Client: The target is an L,D-transpeptidase from Bacillota: MGHISIDIPSRTLVFVYAGRTYGPYPVGLGKPSTPTPAGHWKVIEKDPNPWWEVLGSRWMGLDVPWGRYGIHGTNAPWSVGRYISNGCIRMYNHDVETIYPLVVLETPVDIVGSYPVSRYARIAR
The starting antibody Fv, numbered sequentially along each chain, is: VH: EVQLLESGGGLVQPGGSLRLSCAASGFTLSSSGMSWVRQAPGKGLEWVSAIAGGGGTTYYADSVKGRFTISRDNSKNTLYLQMNSLRAEDTAVYYCAKFESNKNYWGQGTLVTVSS VL: DIQMTQSPSSLSASVGDRVTITCRASQSIGNSVNWYQQKPGKAPKLLIYAAKKLQSGVPSRFSGSGSGTDFTLTISSLQPEDFATYYCQQDYPGKPWTFGQGTKVEIK

Structure prediction before any mutation:
């Protein structure tokens, strides 16, 4: 079983599996007004053909208990590396396709760090 | 085998307090996100509060923010909802719930009645 | 907050009927809609998630459709065990969960 780490300040995702490090990959994260939720989560859903074109090529849903958050591809690759989503974690399709086969249900996902401005830490709480 | 059992409901005066408990079995409570959802008599469902797995970040509906506190005791595998400054509109059956994308688990509910 | 408006509030139907329940979101929410069934004295049961995906163990007579703001739950041939109240719920990221007011399906 691997482990996913997402760093909010750097907008990167790292996946460690069987002693190998995948990434760091650039990711799009939530806008400050709709932040990506910091915390210790896990993968509870996988879809190799997501239901919505905006989600790109793969979806890995998280156990956030107040909203449907996930790590997914994108049909808007220019948004990767920016704070632009409603809170989901966007990857280039080729990056998410690389890790998707290795990520299993219950894979830990740690989202760490703070948004660059203090008002967004207040909103996230 | 996941089971959730709420307790602690009852009759209380406006302005009073209650603590609800949700005993969990069949899984480790601290590894899962958990929610409280309520249903006023004859009304629909309303999400109230959630706590994340792991580090335990907490979230509240605006209607209860500042009055209710969600917490858990890992040694007892039990989720809590501390309800302060209760109002008549807080009258409801309160459910604890574990949400997964492919399966949801709910307790049986516990009734809280707030009346003068 | 995102408001979910269900219609109708109740309906009467016979076994074998096709039943359609609608739900409208106050803003576009993609496919972030779940449907629940609740019988008296019981907790809600998830039927449909992601607007269209059937939950494991739910009979295929249940289906969901829609995207954006307008969503539909359909029961293709109503069975005696389907008399219940049905709720839609949005789980759009960045907004607290909200539920529709419910639709009670009663036997004619």
């Amino acid at each position: 079983m691997g482990h996913i780490s997402i760093d909010i300040p750097s907008r990167t995702l790292v996946f460690v599996y069987a002693g190998r490090t995948y990434g760091p990959y650039p990711v799009g994260l939530g806008k400050p007004s709709t932040p990506t939720p910091a915390g210790h989560w896990k993968v509870i859903e996988k879809d190799p053909n997501p239901w919505w074109e905006v989600l790109g090529s793969r979806w890995m849903g998280l156990d956030v208990p107040w909203g449907r958050y996930g790590i997914h591809g994108t049909n808007a690759p220019w948004s990767v590396g920016r704070y632009i989503s409603n809170g989901c974690i966007r990857m280039y399709n080729h990056d998410v396709e690389t890790i998707y086969p290795l990520v299993v249900l219950e894979t830990p996902v740690d989202i760490v760090g703070s948004y660059p401005v203090s008002r967004y830490a207040r909103i996230a709480r | 085998e996941v089971q959730l059992l709420e307790s602690g409901g009852g009759l209380v005066q406006p302005g009073g307090s209650l603590r609800l408990s949700c005993a969990a079995s069949g899984f480790t409570l601290s590894s899962s996100g958990m929610s409280w959802v309520r249903q006023a008599p004859g009304k629909g469902l309303e999400w109230v509060s959630a706590i994340a797995g792991g580090g335990g970040t907490t979230y509240y509906a605006d209607s209860v923010k500042g009055r209710f506190t969600i917490s858990r005791d890992n040694s007892k595998n039990t989720l809590y909802l501390q309800m302060n400054s209760l109002r008549a509109e807080d009258t409801a059956v309160y459910y604890c719930a574990k949400f997964e994308s492919n399966k949801n688990y709910w307790g049986q509910g516990t009734l809280v009645t707030v009346s003068s | 907050d995102i408001q979910m408006t269900q219609s109708p509030s109740s309906l009467s139907a016979s076994v074998g009927d096709r039943v359609t329940i609608t739900c409208r979101a106050s803003q576009s929410i993609g496919n972030s809609v779940n449907w629940y069934q609740q019988k008296p004295g019981k907790a809600p049961k998830l039927l449909i998630y992601a607007a269209k995906k059937l939950q494991s163990g739910v009979p295929s007579r249940f289906s969901g459709s829609g995207s954006g703001t307008d969503f539909t739950l359909t029961i293709s041939s109503l069975q005696p065990e389907d008399f219940a109240t049905y709720y839609c719920q949005q789980d759009y990221p960045g907004k607290p969960w909200t539920f529709g007011q419910g639709t009670k399906v009663e036997i004619k």

Consultant: All structures and binding changes here are computed predictions, not measurements.

Client: The first round is H:A52S, in CDR-H2, where alanine rests against the target's Trp41. Is the variant predicted to hold on as well as before?

Consultant: Yes, and even better. Serine keeps the Trp41 contact, so the contacts don't explain the gain, though a small hydroxyl may suit the exposed backbone nearby. This becomes the parent sequence.

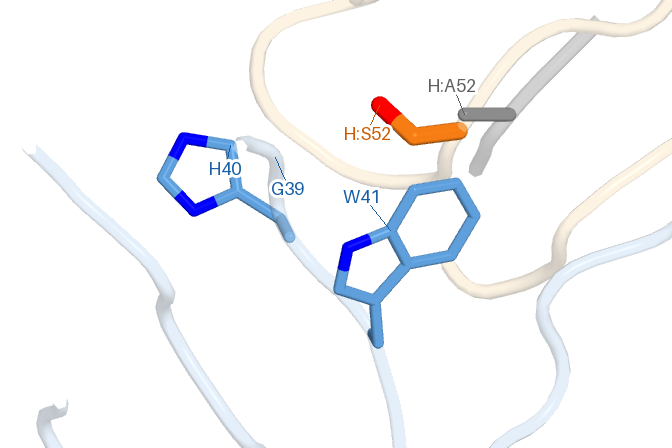
H:A52S beside target Gly39, His40 and Trp41, with the old side chain gray, the new one orange and the target's residues blue. Here and below, any dashes link polar atoms that lie close in one sampled model; the discussion ignores those that don't recur across predictions.

Client: Next is H:A50E + H:G55T + L:P93F. H:Ala50 sits against target Pro65 and Trp66, H:Gly55 grazes His40, and L:Pro93 lies on Arg68 and Cys88. Does this reduce predicted affinity?

Consultant: Yes, sharply, and no reliable binding arrangement emerges. A charge against nonpolar rings or extra bulk in either loop could be responsible, but the changes can't be separated. The parent stays.

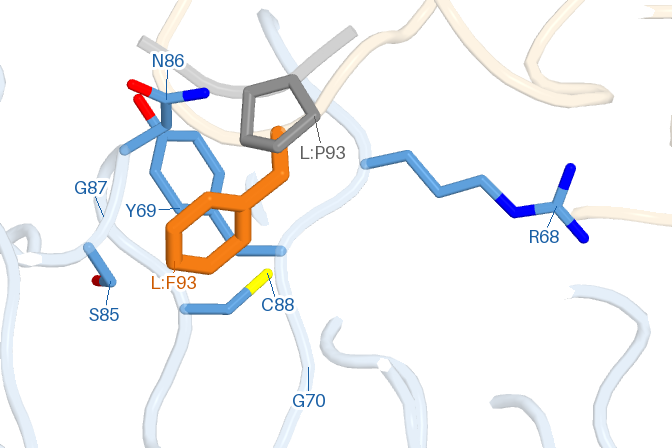
L:P93F laid onto the earlier pose, near target Arg68, Tyr69, Asn86 and Cys88.

Client: Would L:P93R alone, replacing that CDR-L3 proline on Arg68 and Cys88, tighten or loosen the modelled grip?

Consultant: Loosen it greatly, leaving no trustworthy pose. Arginine probably sacrifices the proline's rigidity while bringing a positive charge close to the target's Arg68.

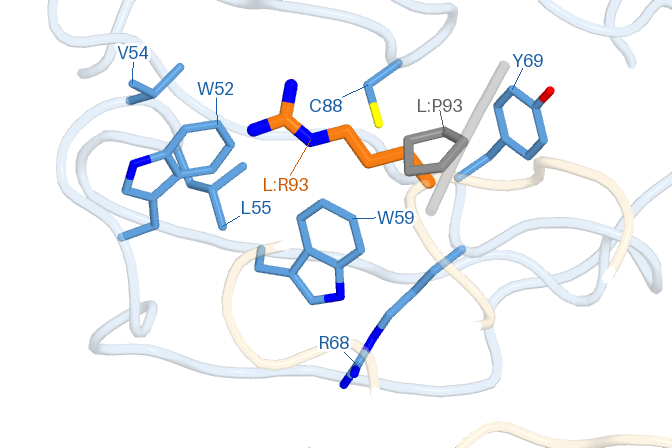
L:P93R laid onto the earlier pose, near target Leu55, Trp59, Arg68 and Cys88.

Client: H:Met34, in CDR-H1, only brushes target Pro65. Does H:M34V hold on as well in the prediction?

Consultant: No, less well, and its placement is uncertain. So faint a contact hardly explains that. This position usually points into the antibody's core, so valine may support the loop poorly.

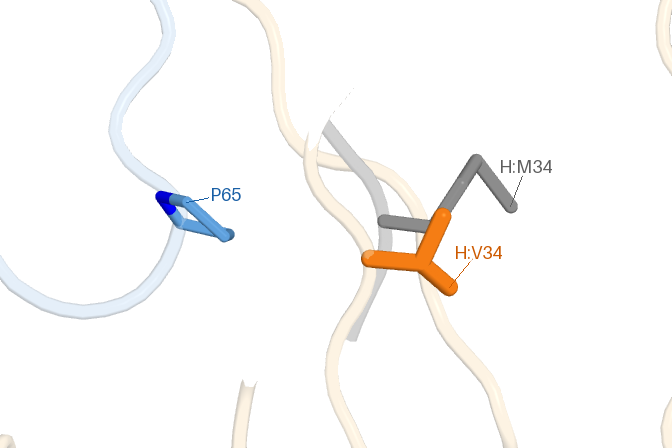
H:M34V near target Pro65.

Client: Does L:P93V, a smaller replacement for the proline on Arg68 and Cys88, reduce expected affinity?

Consultant: Yes, though less than arginine, and again without a dependable pose. Since even a compact nonpolar residue falls short, proline's ring likely matters for the loop's shape.

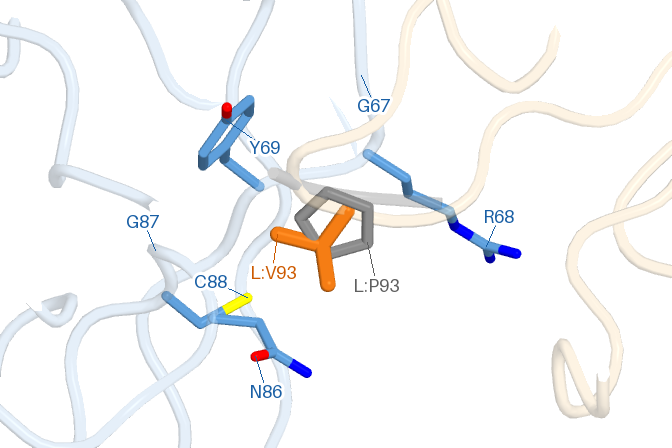
L:P93V near target Arg68, Tyr69 and Cys88.

Client: In CDR-H3, H:Ser101 hydrogen-bonds to the backbone of target Ile44 and touches Glu45. Would H:S101F tighten or loosen the predicted grip?

Consultant: Loosen it, with no clear docking position. Phenylalanine cannot make that side-chain bond and may be too large beside this strand.

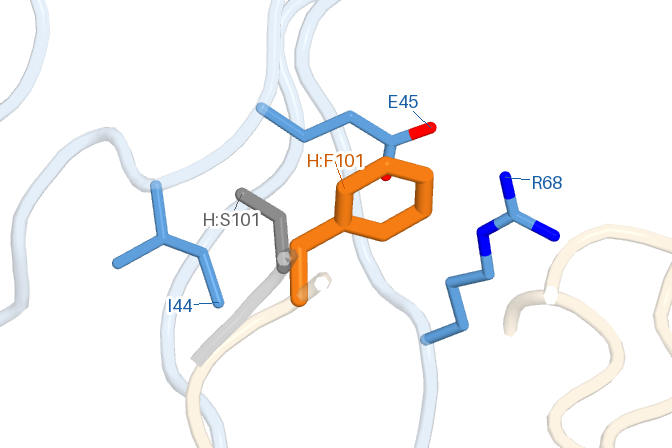
H:S101F near target Ile44, Glu45 and Arg68.

Client: Now H:G54K + H:S101A + L:Y92F. H:Gly54 skims target His40, H:Ser101 bonds to Ile44, and L:Tyr92 lightly touches Trp52, Arg68 and Asn86. Is the modelled hold as good as before?

Consultant: Yes, about as good. Lysine settles against His40, alanine against Ile44 and phenylalanine against Trp52, while backbone bonds from H:Gly53 to His40 and L:Trp97 to Trp66 disappear. Gains and losses may cancel, and the parent is kept.

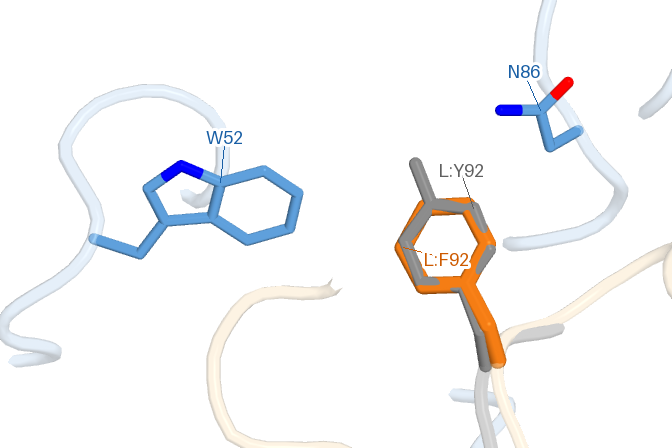
L:Y92F beside target Trp52 and Asn86.

Client: L:Gly94 makes faint contact with target Thr34, Tyr69 and Asn86. Does L:G94P reduce computed affinity?

Consultant: Yes, and the pose becomes unreliable. Proline restricts the backbone and removes its amide hydrogen, so this turn probably needs glycine's freedom.

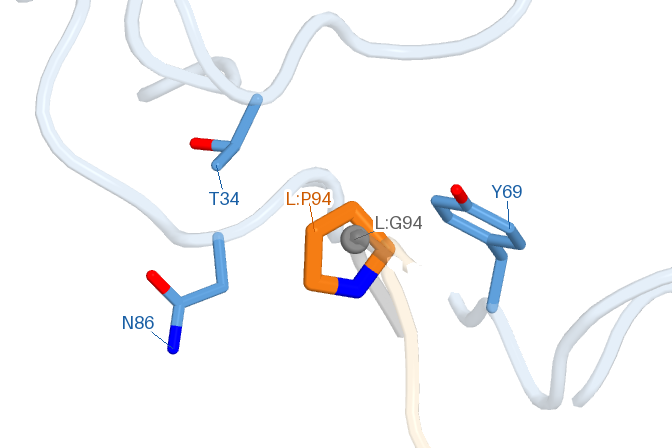
L:G94P near target Thr34, Tyr69 and Asn86.

Client: Would L:S32Q, at a CDR-L1 serine that just reaches target Arg68, tighten or loosen the predicted grip?

Consultant: Neither, likely. Glutamine lies against Trp51 and hydrogen-bonds to Arg68, and H:Thr57 meets Trp41 and Trp66. Like-charge pairings of H:Lys98 with Lys42 and H:Glu100 with Glu106 ease, but H:Gly53 loses its bond to His40. It looks like an even trade, and isn't carried forward.

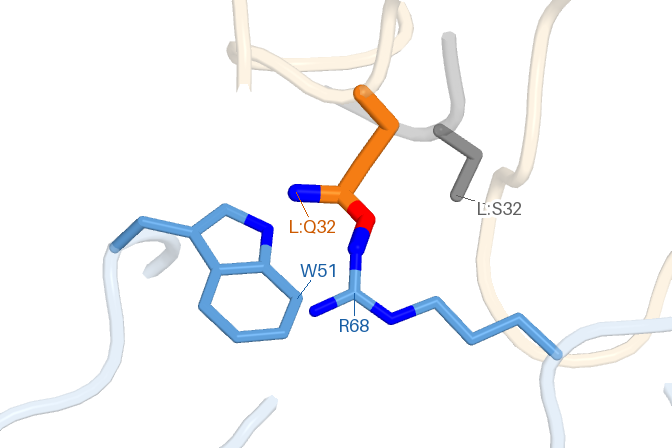
L:S32Q beside target Trp51 and Arg68.

Client: L:Lys95 grazes target Trp66 and Tyr69. Is L:K95R expected to hold on as well?

Consultant: Yes, just as well. Arginine hydrogen-bonds to Asn86, L:Pro96 meets Trp66, and H:Glu100 moves away from Glu106. Losing the H:Gly53 bond to His40 and the packing of L:Asn31 on Trp51 may offset that. The parent remains.

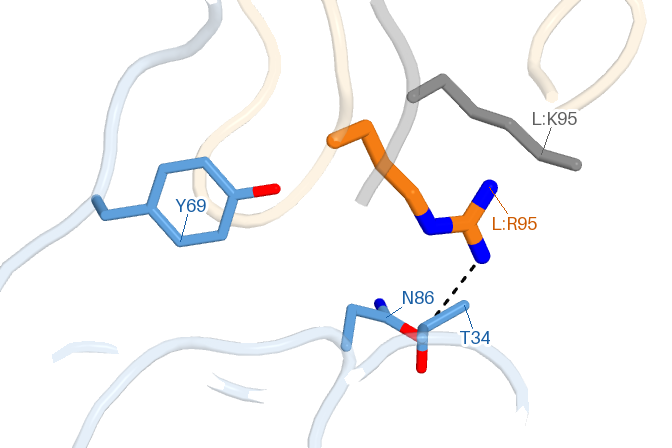
L:K95R near target Thr34, Tyr69 and Asn86.

Client: H:Ser35 hydrogen-bonds to the backbone of target Pro65. Does H:S35R reduce predicted affinity?

Consultant: Yes, and no convincing pose remains. Serine sits low in the binding site, where a long, charged arginine probably crowds the target's loop.

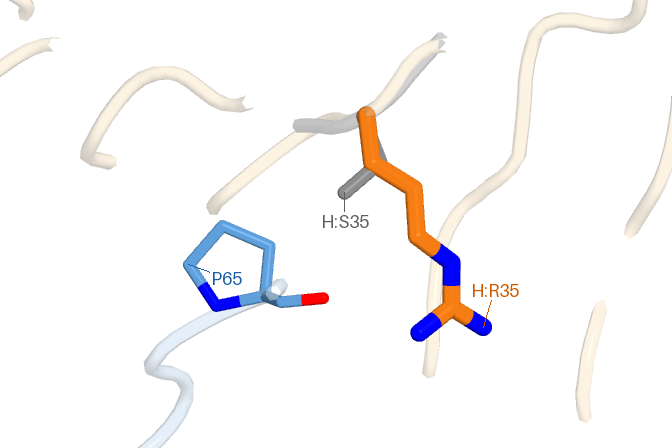
H:S35R near target Pro65.

Client: H:Gly53 pairs backbone to backbone with target His40. Would H:G53Y tighten or loosen the modelled grip?

Consultant: Loosen it, and the docking is uncertain. Other variants lose that bond at no net cost, so tyrosine's bulk or the loss of glycine's flexibility seems the likelier cause.

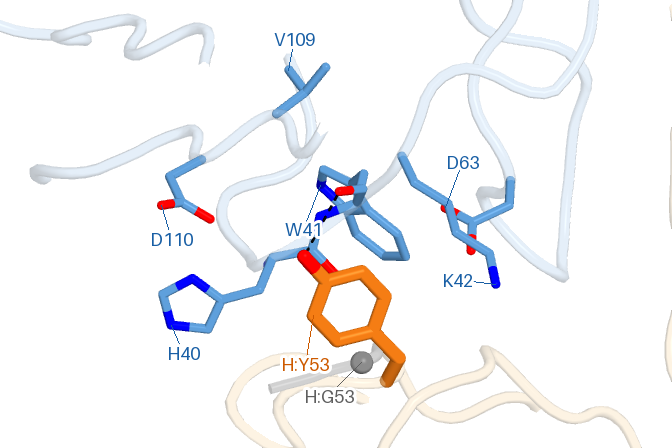
H:G53Y near target His40, Trp41, Lys42 and Asp63.

Client: What about L:Y92F by itself, at the tyrosine brushing Trp52, Arg68 and Asn86? Is it predicted to hold on as well?

Consultant: Yes, and even better. Phenylalanine touches those residues and Gly67 only lightly, but L:Gly94 gains a backbone bond with Asn86, and H:Ser52 reaches Gly39. Removing the hydroxyl may let the loop settle, a benefit its companion changes perhaps masked earlier. This is the new parent sequence.

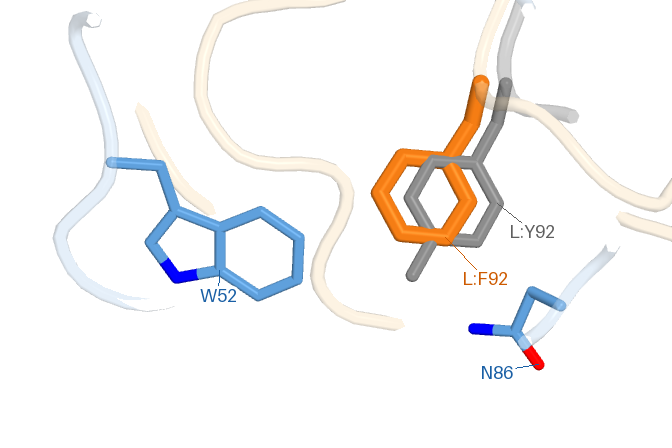
L:Y92F alone, beside target Trp52 and Asn86.

Client: H:Ala50 nestles against target Pro65 and Trp66. Does H:A50I reduce expected affinity?

Consultant: Yes. The pose shifts, and isoleucine keeps only Trp66. H:Gly33 loses its bond to Asp63, H:Ser35 its bond to Pro65, and H:Trp47 its packing on Trp66. The larger side chain seems to push the target's loop out of its seat, so the parent stands.

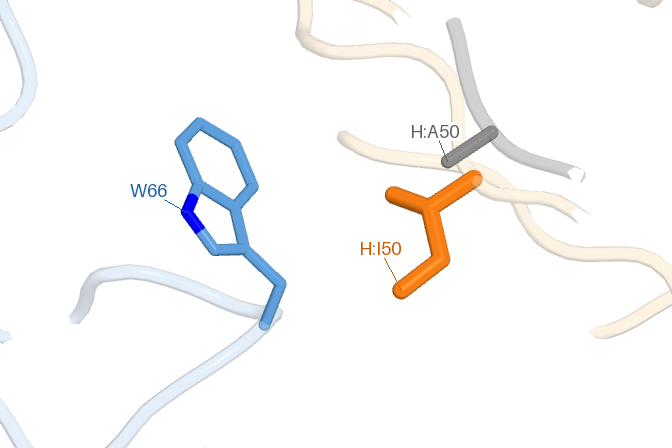
H:A50I beside target Trp66, with the old binder laid onto the new pose.

Client: Next is H:F99Y + L:S32D + L:A50D. H:Phe99 rests on target Pro65, while L:Ser32 and L:Ala50 each graze Arg68. Would this tighten or loosen the predicted grip?

Consultant: Tighten it greatly. Both aspartates form salt bridges with Arg68, L:Asp32 also packs against and hydrogen-bonds to Trp51, and H:Tyr99 lies on Ile44. L:Gly94 gains a backbone bond with Arg68 and L:Pro96 meets Trp66, while L:Asn31 lets go of Trp51 and H:Gly55 of His40. Charge pairing is a plausible reason, especially as neutral glutamine at L:32 brought no gain, but no change here is tested alone. All are carried forward.

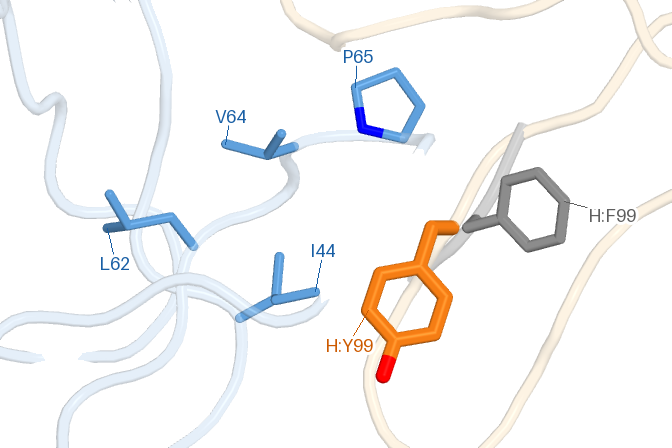
H:F99Y near target Ile44, Leu62, Val64 and Pro65.

Client: Which design is best overall?

Consultant: That one, carrying H:A52S + H:F99Y + L:S32D + L:A50D + L:Y92F. It is predicted to bind far better than the start, though the modelled interface is only moderately certain. Its sequence is: VH: EVQLLESGGGLVQPGGSLRLSCAASGFTLSSSGMSWVRQAPGKGLEWVSAISGGGGTTYYADSVKGRFTISRDNSKNTLYLQMNSLRAEDTAVYYCAKYESNKNYWGQGTLVTVSS VL: DIQMTQSPSSLSASVGDRVTITCRASQSIGNDVNWYQQKPGKAPKLLIYDAKKLQSGVPSRFSGSGSGTDFTLTISSLQPEDFATYYCQQDFPGKPWTFGQGTKVEIK

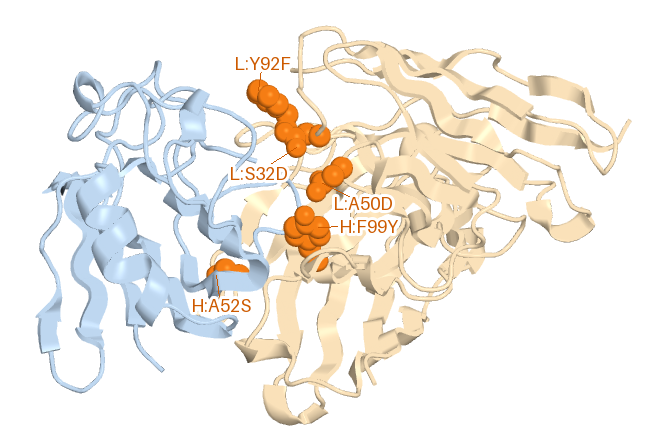
The whole final complex, with the target pale blue, the binder pale orange and side chains that differ from the start as orange spheres.

Client: What does this target want from a binder?

Consultant: The predictions favor a snug seat for the target's Pro65 and Trp66, with small H:Ser35 and H:Ala50 surrounded by aromatic H:Trp47, H:Tyr59 and L:Trp97. Along target Gly39 to Trp41, they favor H:Ser52 and H:Gly53, which hydrogen-bond to the His40 backbone. The best design also offers Arg68 acidic partners at L:32 and L:50 and sets H:Tyr99 on Ile44, changes supported only as a group.

In CDR-L3, they favor L:Phe92 against Trp52, rigid L:Pro93, which ends up on Leu55 and Trp59, and flexible L:Gly94. They disfavor bulk at H:35, H:50, H:53 and H:101, valine at H:34, and replacing that proline or glycine.